Researcher: What is the target?

Modeller: It is a small bacterial protein of the CsbD family, possibly just one domain of it. The site is mostly helical, an acidic stretch flanked by basic residues and a small hydrophobic patch.

Researcher: The target sequence is: MNWDQIEGRWKQMRGHVKREWGRLTDDDLDEIEGQQEKLVGLVQEAYGVKREEADRQVRNWFDRL

The starting antibody Fv, numbered sequentially along each chain, is: VH: EVKLVESGGGLVKPGGSLKLSCTASGIILSKFSLSWVRQIPEKRLEWVASILRLGRIKYPDSVKGRFTISRDNVRNILYLQMSSLRSEDTALYYCARNRQFDYWGQGTLVTVSS VL: DIVMTQAAFSNPVTLGTSASISCRSTKSLLDSDGTNNLYWYLQKPGQSPQLLIYQVSNRYSGVPDRFSSSGSGTDFTLRISRVEAEDVGVYYCAQSSLAPYTFGGGTKLEIK

Modelled complex:
Amino acid sequence: MNWDQIEGRWKQMRGHVKREWGRLTDDDLDEIEGQQEKLVGLVQEAYGVKREEADRQVRNWFDRL
Amino acid sequence: EVKLVESGGGLVKPGGSLKLSCTASGIILSKFSLSWVRQIPEKRLEWVASILRLGRIKYPDSVKGRFTISRDNVRNILYLQMSSLRSEDTALYYCARNRQFDYWGQGTLVTVSS
Amino acid sequence: DIVMTQAAFSNPVTLGTSASISCRSTKSLLDSDGTNNLYWYLQKPGQSPQLLIYQVSNRYSGVPDRFSSSGSGTDFTLRISRVEAEDVGVYYCAQSSLAPYTFGGGTKLEIK
Repeated sequence: MNWDQIEGRWKQMRGHVKREWGRLTDDDLDEIEGQQEKLVGLVQEAYGVKREEADRQVRNWFDRL
Repeated sequence: EVKLVESGGGLVKPGGSLKLSCTASGIILSKFSLSWVRQIPEKRLEWVASILRLGRIKYPDSVKGRFTISRDNVRNILYLQMSSLRSEDTALYYCARNRQFDYWGQGTLVTVSS
Repeated sequence: DIVMTQAAFSNPVTLGTSASISCRSTKSLLDSDGTNNLYWYLQKPGQSPQLLIYQVSNRYSGVPDRFSSSGSGTDFTLRISRVEAEDVGVYYCAQSSLAPYTFGGGTKLEIK
């Protein structure tokens, strides 16, 4: 699966993201719209982690799909 | 203590413009999604604009192209710029926090009348 | 647009008894994660709305446990056990499942 496919199926995929990162709000999920950079940014902000760590978490989640 | 206070309402003629402000204390507005919701007297509530945490903006068709929501993160103020006002825009305008509208201001009245 | 429908008045109730307020939506509010994006608000006379219940089953902070809500899909009910004088006002349901976010017309709680 690639990020274009996540974006195209965001309505189905946002539930998986919400289960992985429970601090993200429904508005955050609407804002993400399946875009990797927005997911990384909101994970960084919501969890107070450095961007490298947020990016690592997102890549690890993506690899498990 | 969280407090949201709307201001800038008043009487305006059809076709006119008005800018509403929502000042906040006790919270940092840039950390939340924010909305304007209006109430026509004795009638239902109507959502009119939202600005999300990263700056995505949403409007219903009834105000799209006429209203602009914005946020000044330095001054901690939410705005609603209204233009091309119509009589049906007459309402009490609230600012509200988050998608679930879990905090509301007191409202500012906008009257659009000849 | 999702239309939210409420009766304009509740059945009048005696203080200390229970009240029920119904809300219906024209489309299912059930999300893919199993939650219903249905919210309840109270607007007391002369005040702004205040959130009571979010996503059907969750009371907002500071809301007494005599407020509860049930339902799924398109039919929802707010229940107020042991109605108090401070509960007087207009009760709104709202959905945030699909923009534009929409509110019911409000149900006025009447006390005998």

How do they meet?

Modeller: Every structure and binding effect here is computed, not measured. CDR-H2 wraps the target's Glu31 with backbone hydrogen bonds and reaches Leu42, while VH Arg99 in CDR-H3 lies against Asp26, Asp27 and Asp30.

Researcher: The first round combines VH Arg56Ser, in CDR-H2, with VH Arg99Glu. What happens?

Modeller: The variant is a poorer predicted binder. Arg56 forms a salt bridge with the target's Glu33, and Arg99 with Asp27 and Asp30. The variant has no reliable pose. Losing positive charge beside these acids may hurt, but the substitutions cannot be separated here.

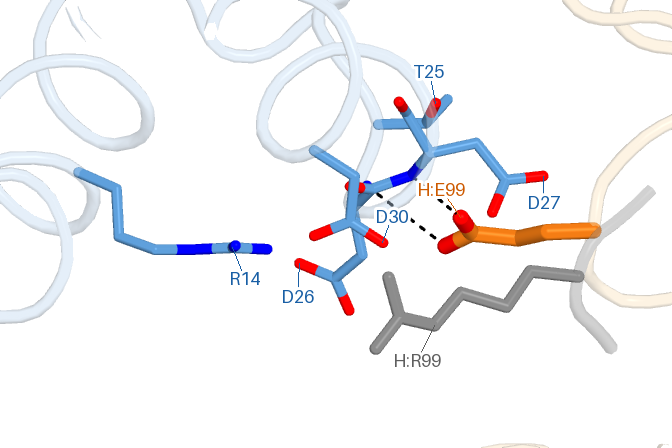
VH Arg99Glu near target Arg14, Asp26, Asp27 and Asp30, with the old side chain gray, the new one orange and target residues blue. In every panel, a dashed line is a polar contact in that particular model; a bond that most other predictions lack is treated as absent in the text.

Researcher: What about VH Leu52Tyr, in CDR-H2?

Modeller: It comes out ahead in the prediction and becomes the parent sequence. Leucine rests against the target's Asp27 and Glu31, and tyrosine also covers Asp30, so its broader ring probably fits this surface better. Nearby, VH Arg53 gains a salt bridge to Glu45, while VH Lys58 loses its own to Asp30.

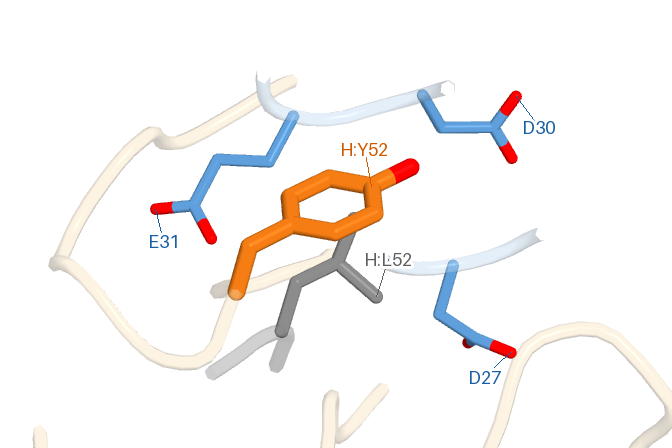
VH Leu52Tyr with target Asp27, Asp30 and Glu31.

Researcher: And VH Tyr52Lys together with VH Arg56His?

Modeller: Predicted binding is reduced. The pair gives up the ring over Asp27, Asp30 and Glu31 and the arginine that pairs with Glu33. Lysine might seem suited to those target acids, but no trustworthy pose emerges, and either change could be responsible.

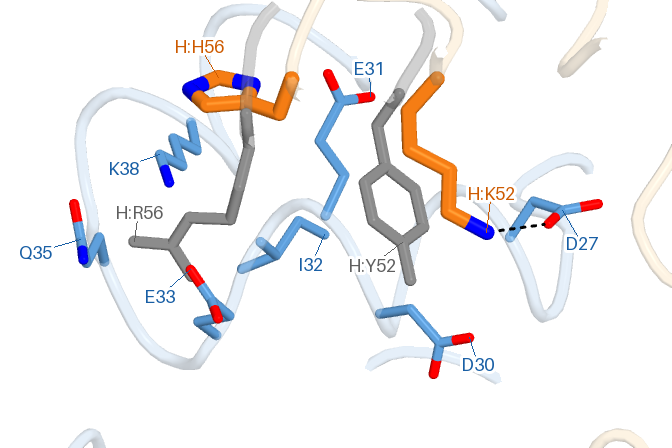
VH Tyr52Lys and Arg56His with target Asp27, Asp30, Glu31 and Glu33.

Researcher: How does VH Tyr52Asp fare?

Modeller: It comes out far behind in the prediction. The complex is too uncertain to read, but aspartate would replace the ring's packing with a short, negative side chain among the target's carboxylates, which probably repel it.

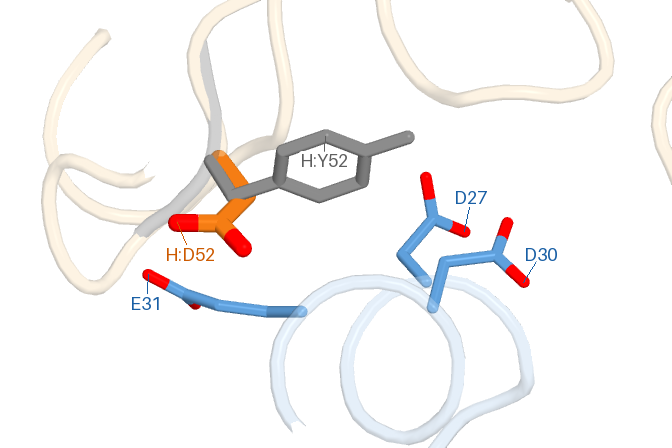
VH Tyr52Asp, laid onto the parent's pose, with target Asp27, Asp30 and Glu31.

Researcher: Further along CDR-H2, what does VH Lys58Tyr do?

Modeller: It gives a much poorer predicted binder. In the parent sequence, Lys58 pairs with the target's Glu33. Tyrosine cannot supply that charge, which may explain the loss, though there is no dependable pose to check.

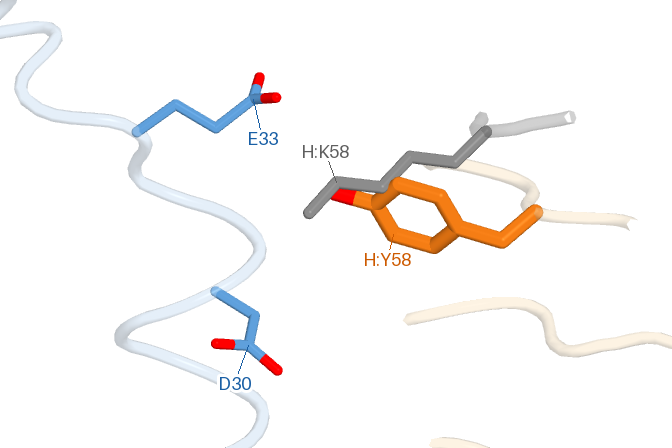
VH Lys58Tyr with target Asp30 and Glu33.

Researcher: Next, VH Leu54Val in CDR-H2 with VL Asp31Tyr in CDR-L1?

Modeller: Predicted binding is sharply reduced. Leu54 nestles against the target's Glu31, Gly41 and Leu42, and VL Asp31 forms a salt bridge with Arg14. Valine has less reach and tyrosine lacks the charge, but the pose is unresolved and neither can be singled out.

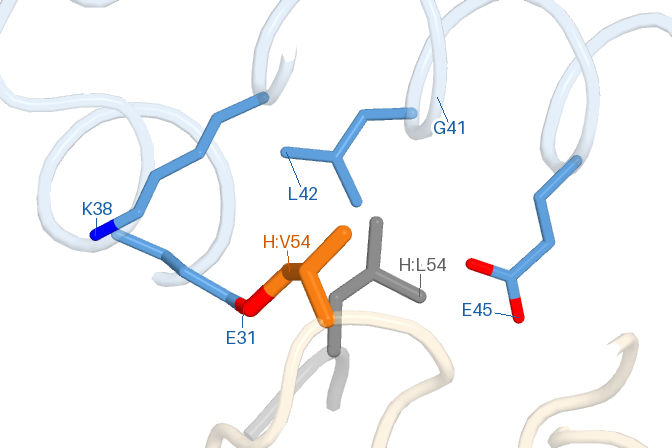
VH Leu54Val with target Glu31, Lys38, Gly41 and Leu42.

Researcher: What about VH Gly55Pro, in the same heavy-chain loop?

Modeller: That falls far behind in the prediction. The backbone of Gly55 hydrogen-bonds to the target's Glu31. Proline has no amide hydrogen to donate and restricts the turn, a likely reason why the variant finds no convincing placement.

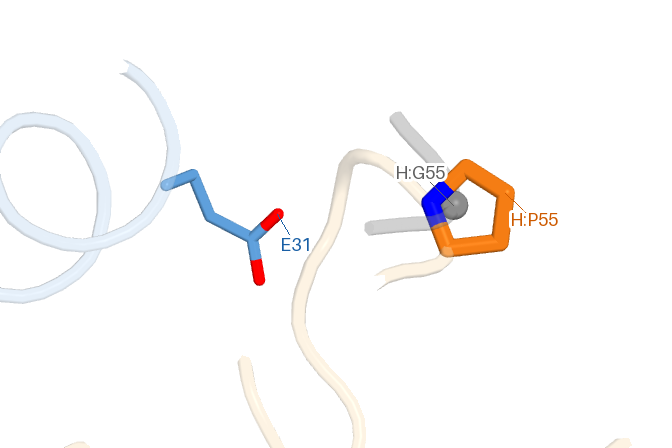
VH Gly55Pro with target Glu31.

Researcher: And VL Ala99Gly, in CDR-L3?

Modeller: It is a better predicted binder and is carried forward. Neither residue touches the target consistently. Neighbouring VL Leu98 now meets Lys11, while VH Tyr52 loses contact with Asp27. Glycine may let the loop settle differently, but the contacts do not clearly explain the gain.

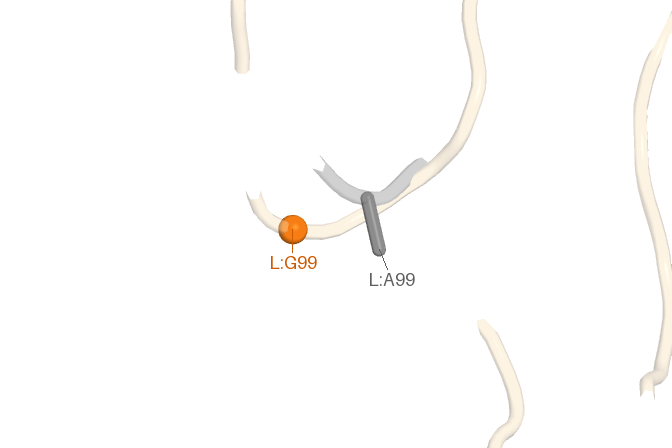
VL Ala99Gly, with no target residue close enough to be drawn.

Researcher: What does VH Arg56Ser do alone?

Modeller: Predicted binding is improved, and this becomes the parent sequence. Arginine has a salt bridge to the target's Glu33 and hydrogen bonds to Gln35 and the nearby backbone. Serine gives those up, keeps the backbone bond to Glu31, and hydrogen-bonds to Glu31 and Lys38. A small hydroxyl seems to suit this spot, even though VH Arg53 loses its bridge to Glu45. That points to Arg99Glu as the liability in the first round.

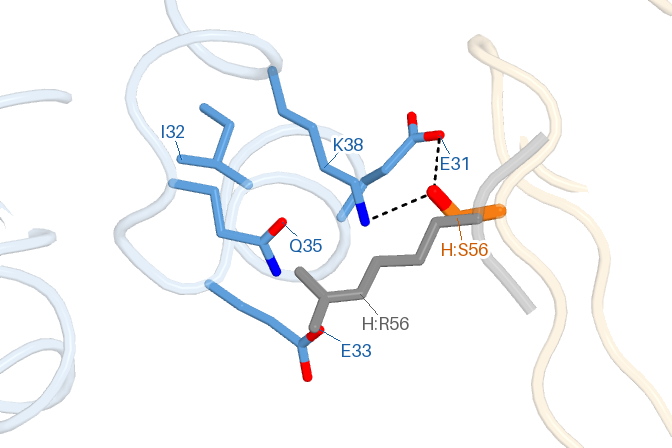
VH Arg56Ser with target Glu31, Glu33, Gln35 and Lys38.

Researcher: How about VH Ser33Gly in CDR-H1 with VL Ser32Tyr in CDR-L1?

Modeller: The pair comes out ahead in the prediction, and both are kept. VH Ser33 hydrogen-bonds to the target's Asp27, and glycine does so through its backbone. Asp27 also gains a hydrogen bond from VH Asn98 and contact with VH Tyr52, although VH Arg99 loses bonds to Asp26 and Asp27. VL Tyr32 trades serine's bond to the Lys11 backbone for packing against Lys11 and Gln12. Extra room around Asp27 or the added ring could each account for the gain.

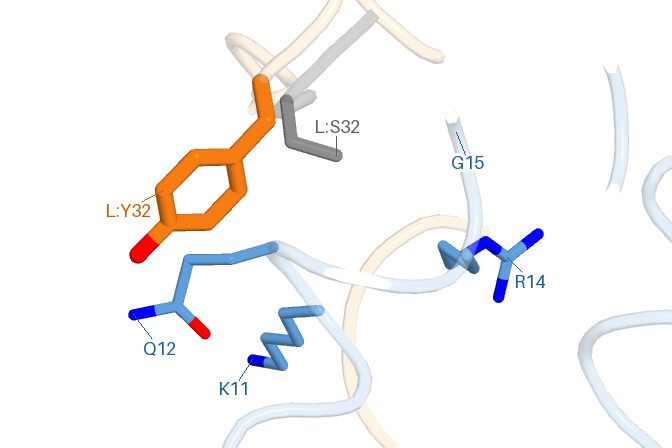
VL Ser32Tyr with target Lys11, Gln12 and Arg14.

Researcher: What happens with VH Arg99Glu by itself?

Modeller: It is a poorer predicted binder. Arginine forms a salt bridge with the target's Asp30, despite lying near Arg14. Glutamate loses that bridge and puts negative charge beside Asp26 and Asp27, and VH Gly33 loses its bond to Asp27. New hydrogen bonds, including one to the Asp27 backbone, apparently cannot offset the charge mismatch.

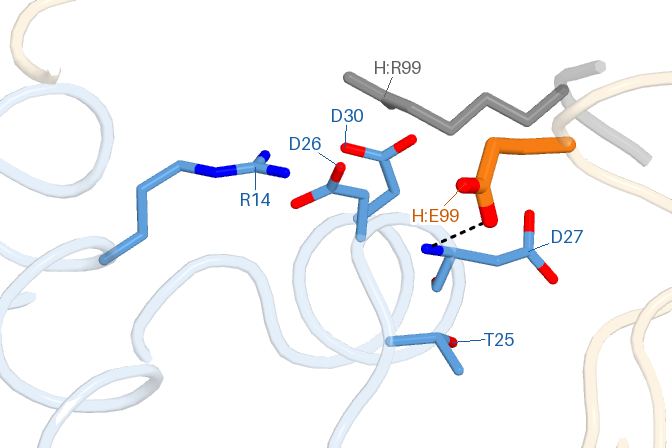
VH Arg99Glu with target Arg14, Asp26, Asp27 and Asp30.

Researcher: And VL Leu98Met, in CDR-L3?

Modeller: Predicted binding is essentially unchanged, so leucine stays. Both side chains only graze the target's Lys11, and exchanging similar hydrophobic residues at the rim probably matters little.

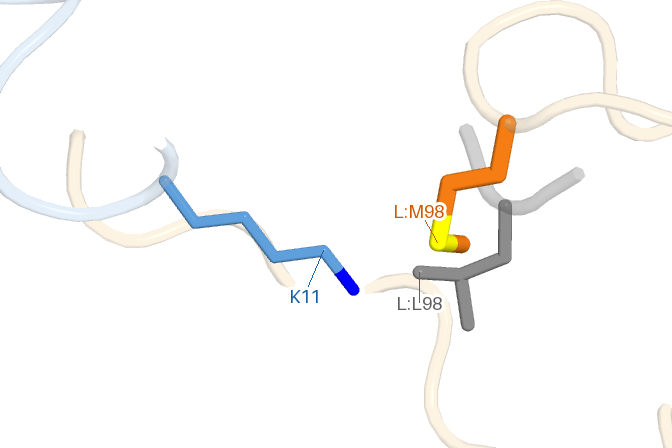
VL Leu98Met with target Lys11.

Researcher: What about its neighbour, VL Ser97Asp?

Modeller: It comes out about level in the prediction and is not kept. Serine has no lasting target contact, whereas aspartate forms a salt bridge with Lys11. Such a peripheral pair may barely repay the cost of shedding water.

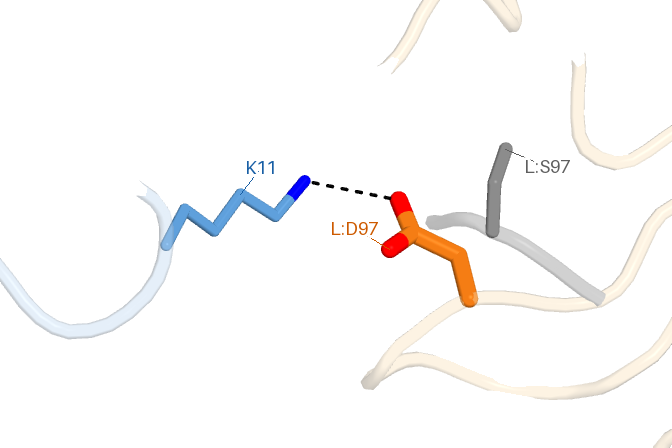
VL Ser97Asp with target Lys11.

Researcher: Suppose VH Arg99Glu is combined with VL Leu98Met?

Modeller: The combination comes out behind in the prediction. Methionine now lies against the target's Trp10, Lys11 and Arg14, but glutamate again forfeits the Asp30 bridge and sits beside Asp26 and Asp27. Given the single substitutions, glutamate is the likely cause.

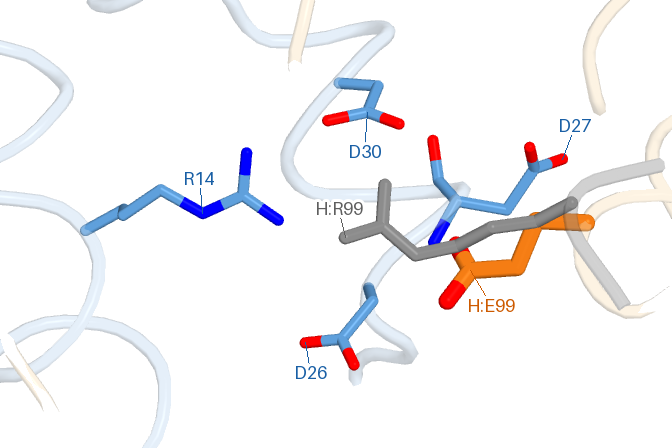
VH Arg99Glu with target Arg14, Asp26, Asp27 and Asp30.

Researcher: And VH Arg99Glu with VL Ser97Asp?

Modeller: Predicted binding is reduced. In place of arginine's salt bridge, glutamate faces like charges on the target's Asp26, Asp27 and Asp30, while VL Asp97 merely brushes Lys11. Repulsion in the acidic cluster again seems to dominate.

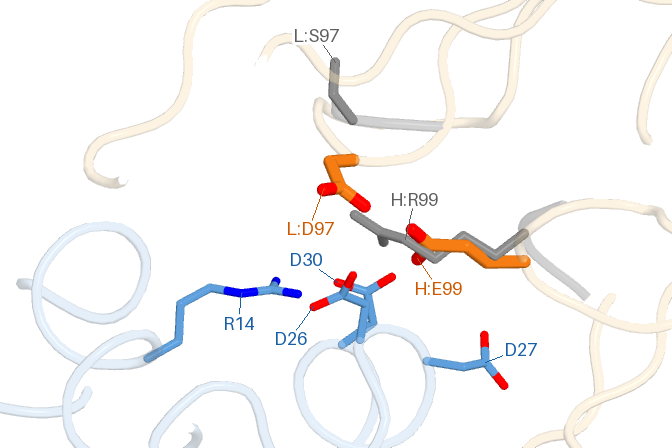
VH Arg99Glu and VL Ser97Asp, with target Arg14, Asp26, Asp27 and Asp30.

Researcher: What does VH Tyr52Asn do?

Modeller: It makes a far poorer predicted binder. Tyrosine lies across the target's Asp27 and Glu31, and with asparagine no credible pose remains. Asparagine is neutral, so repulsion was probably not aspartate's only problem. The position seems to need a bulky packing surface.

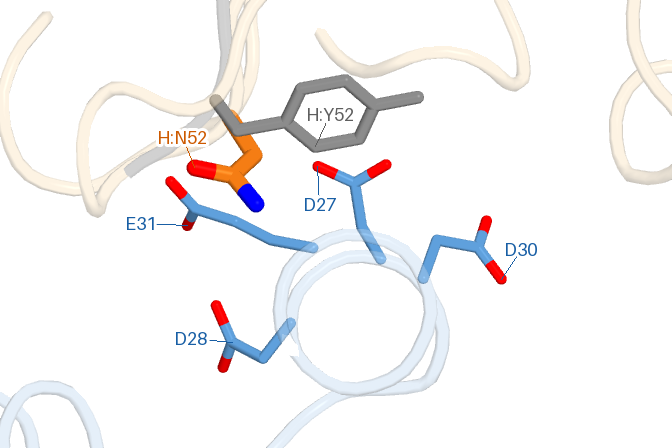
VH Tyr52Asn, laid onto the parent's pose, with target Asp27, Asp28, Asp30 and Glu31.

Researcher: And VL Val56Ala, in CDR-L2?

Modeller: Predicted binding stays about the same, and valine is retained. Neither side chain makes regular contact with the target, so trimming it probably leaves the interface alone.

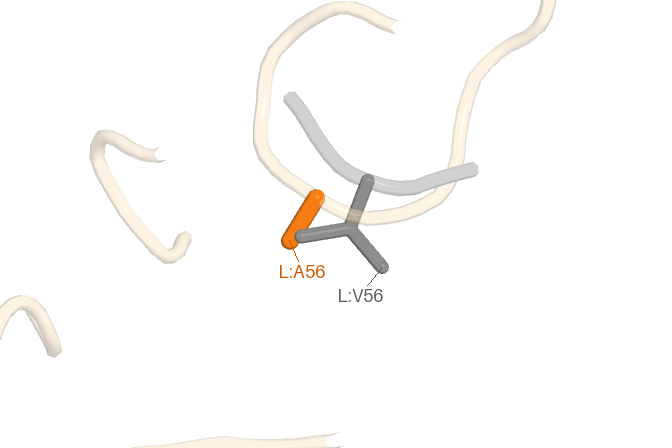
VL Val56Ala, with no target residue close enough to be drawn.

Researcher: Which design is best overall?

Modeller: The one carrying VH Ser33Gly, Leu52Tyr and Arg56Ser with VL Ser32Tyr and Ala99Gly. It is a far better predicted binder than the start, with a confidently modelled interface. Its sequence is: VH: EVKLVESGGGLVKPGGSLKLSCTASGIILSKFGLSWVRQIPEKRLEWVASIYRLGSIKYPDSVKGRFTISRDNVRNILYLQMSSLRSEDTALYYCARNRQFDYWGQGTLVTVSS VL: DIVMTQAAFSNPVTLGTSASISCRSTKSLLDYDGTNNLYWYLQKPGQSPQLLIYQVSNRYSGVPDRFSSSGSGTDFTLRISRVEAEDVGVYYCAQSSLGPYTFGGGTKLEIK

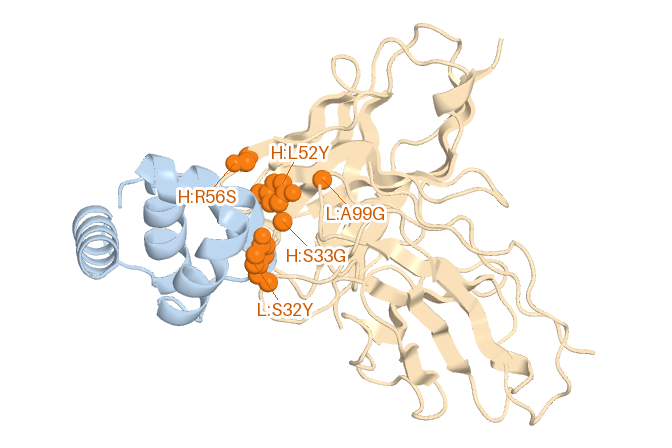
The final complex, with the target pale blue, the binder pale orange and side chains that differ from the start as orange spheres.

Researcher: So what does this target want from a binder?

Modeller: The predictions favor a CDR-H2 whose backbone, from VH Arg53 to Ser56, cradles the target's Glu31, with glycine at 55 and a small hydroxyl at 56. They favor a broad ring at VH 52, over Asp27 and Glu31, and positive charge at VH 58 and 99, facing Glu33 and Asp30. In the best model, VH Arg53 also pairs with Asp28, VH Leu54 covers the Gly41 and Leu42 patch, and VH Gly33, VH Asn98 and VL Tyr101 hydrogen-bond to Asp27.

VH Gly33 and VL Tyr32, which rests on Lys11 and Gln12, are supported only as a pair, and glycine at VL 99 seems to help indirectly. The predictions argue against acids at VH 52 or 99, short polar side chains at VH 52, proline at VH 55 and tyrosine at VH 58. Extra contacts to Lys11 from VL 97 or 98 bring no evident predicted gain.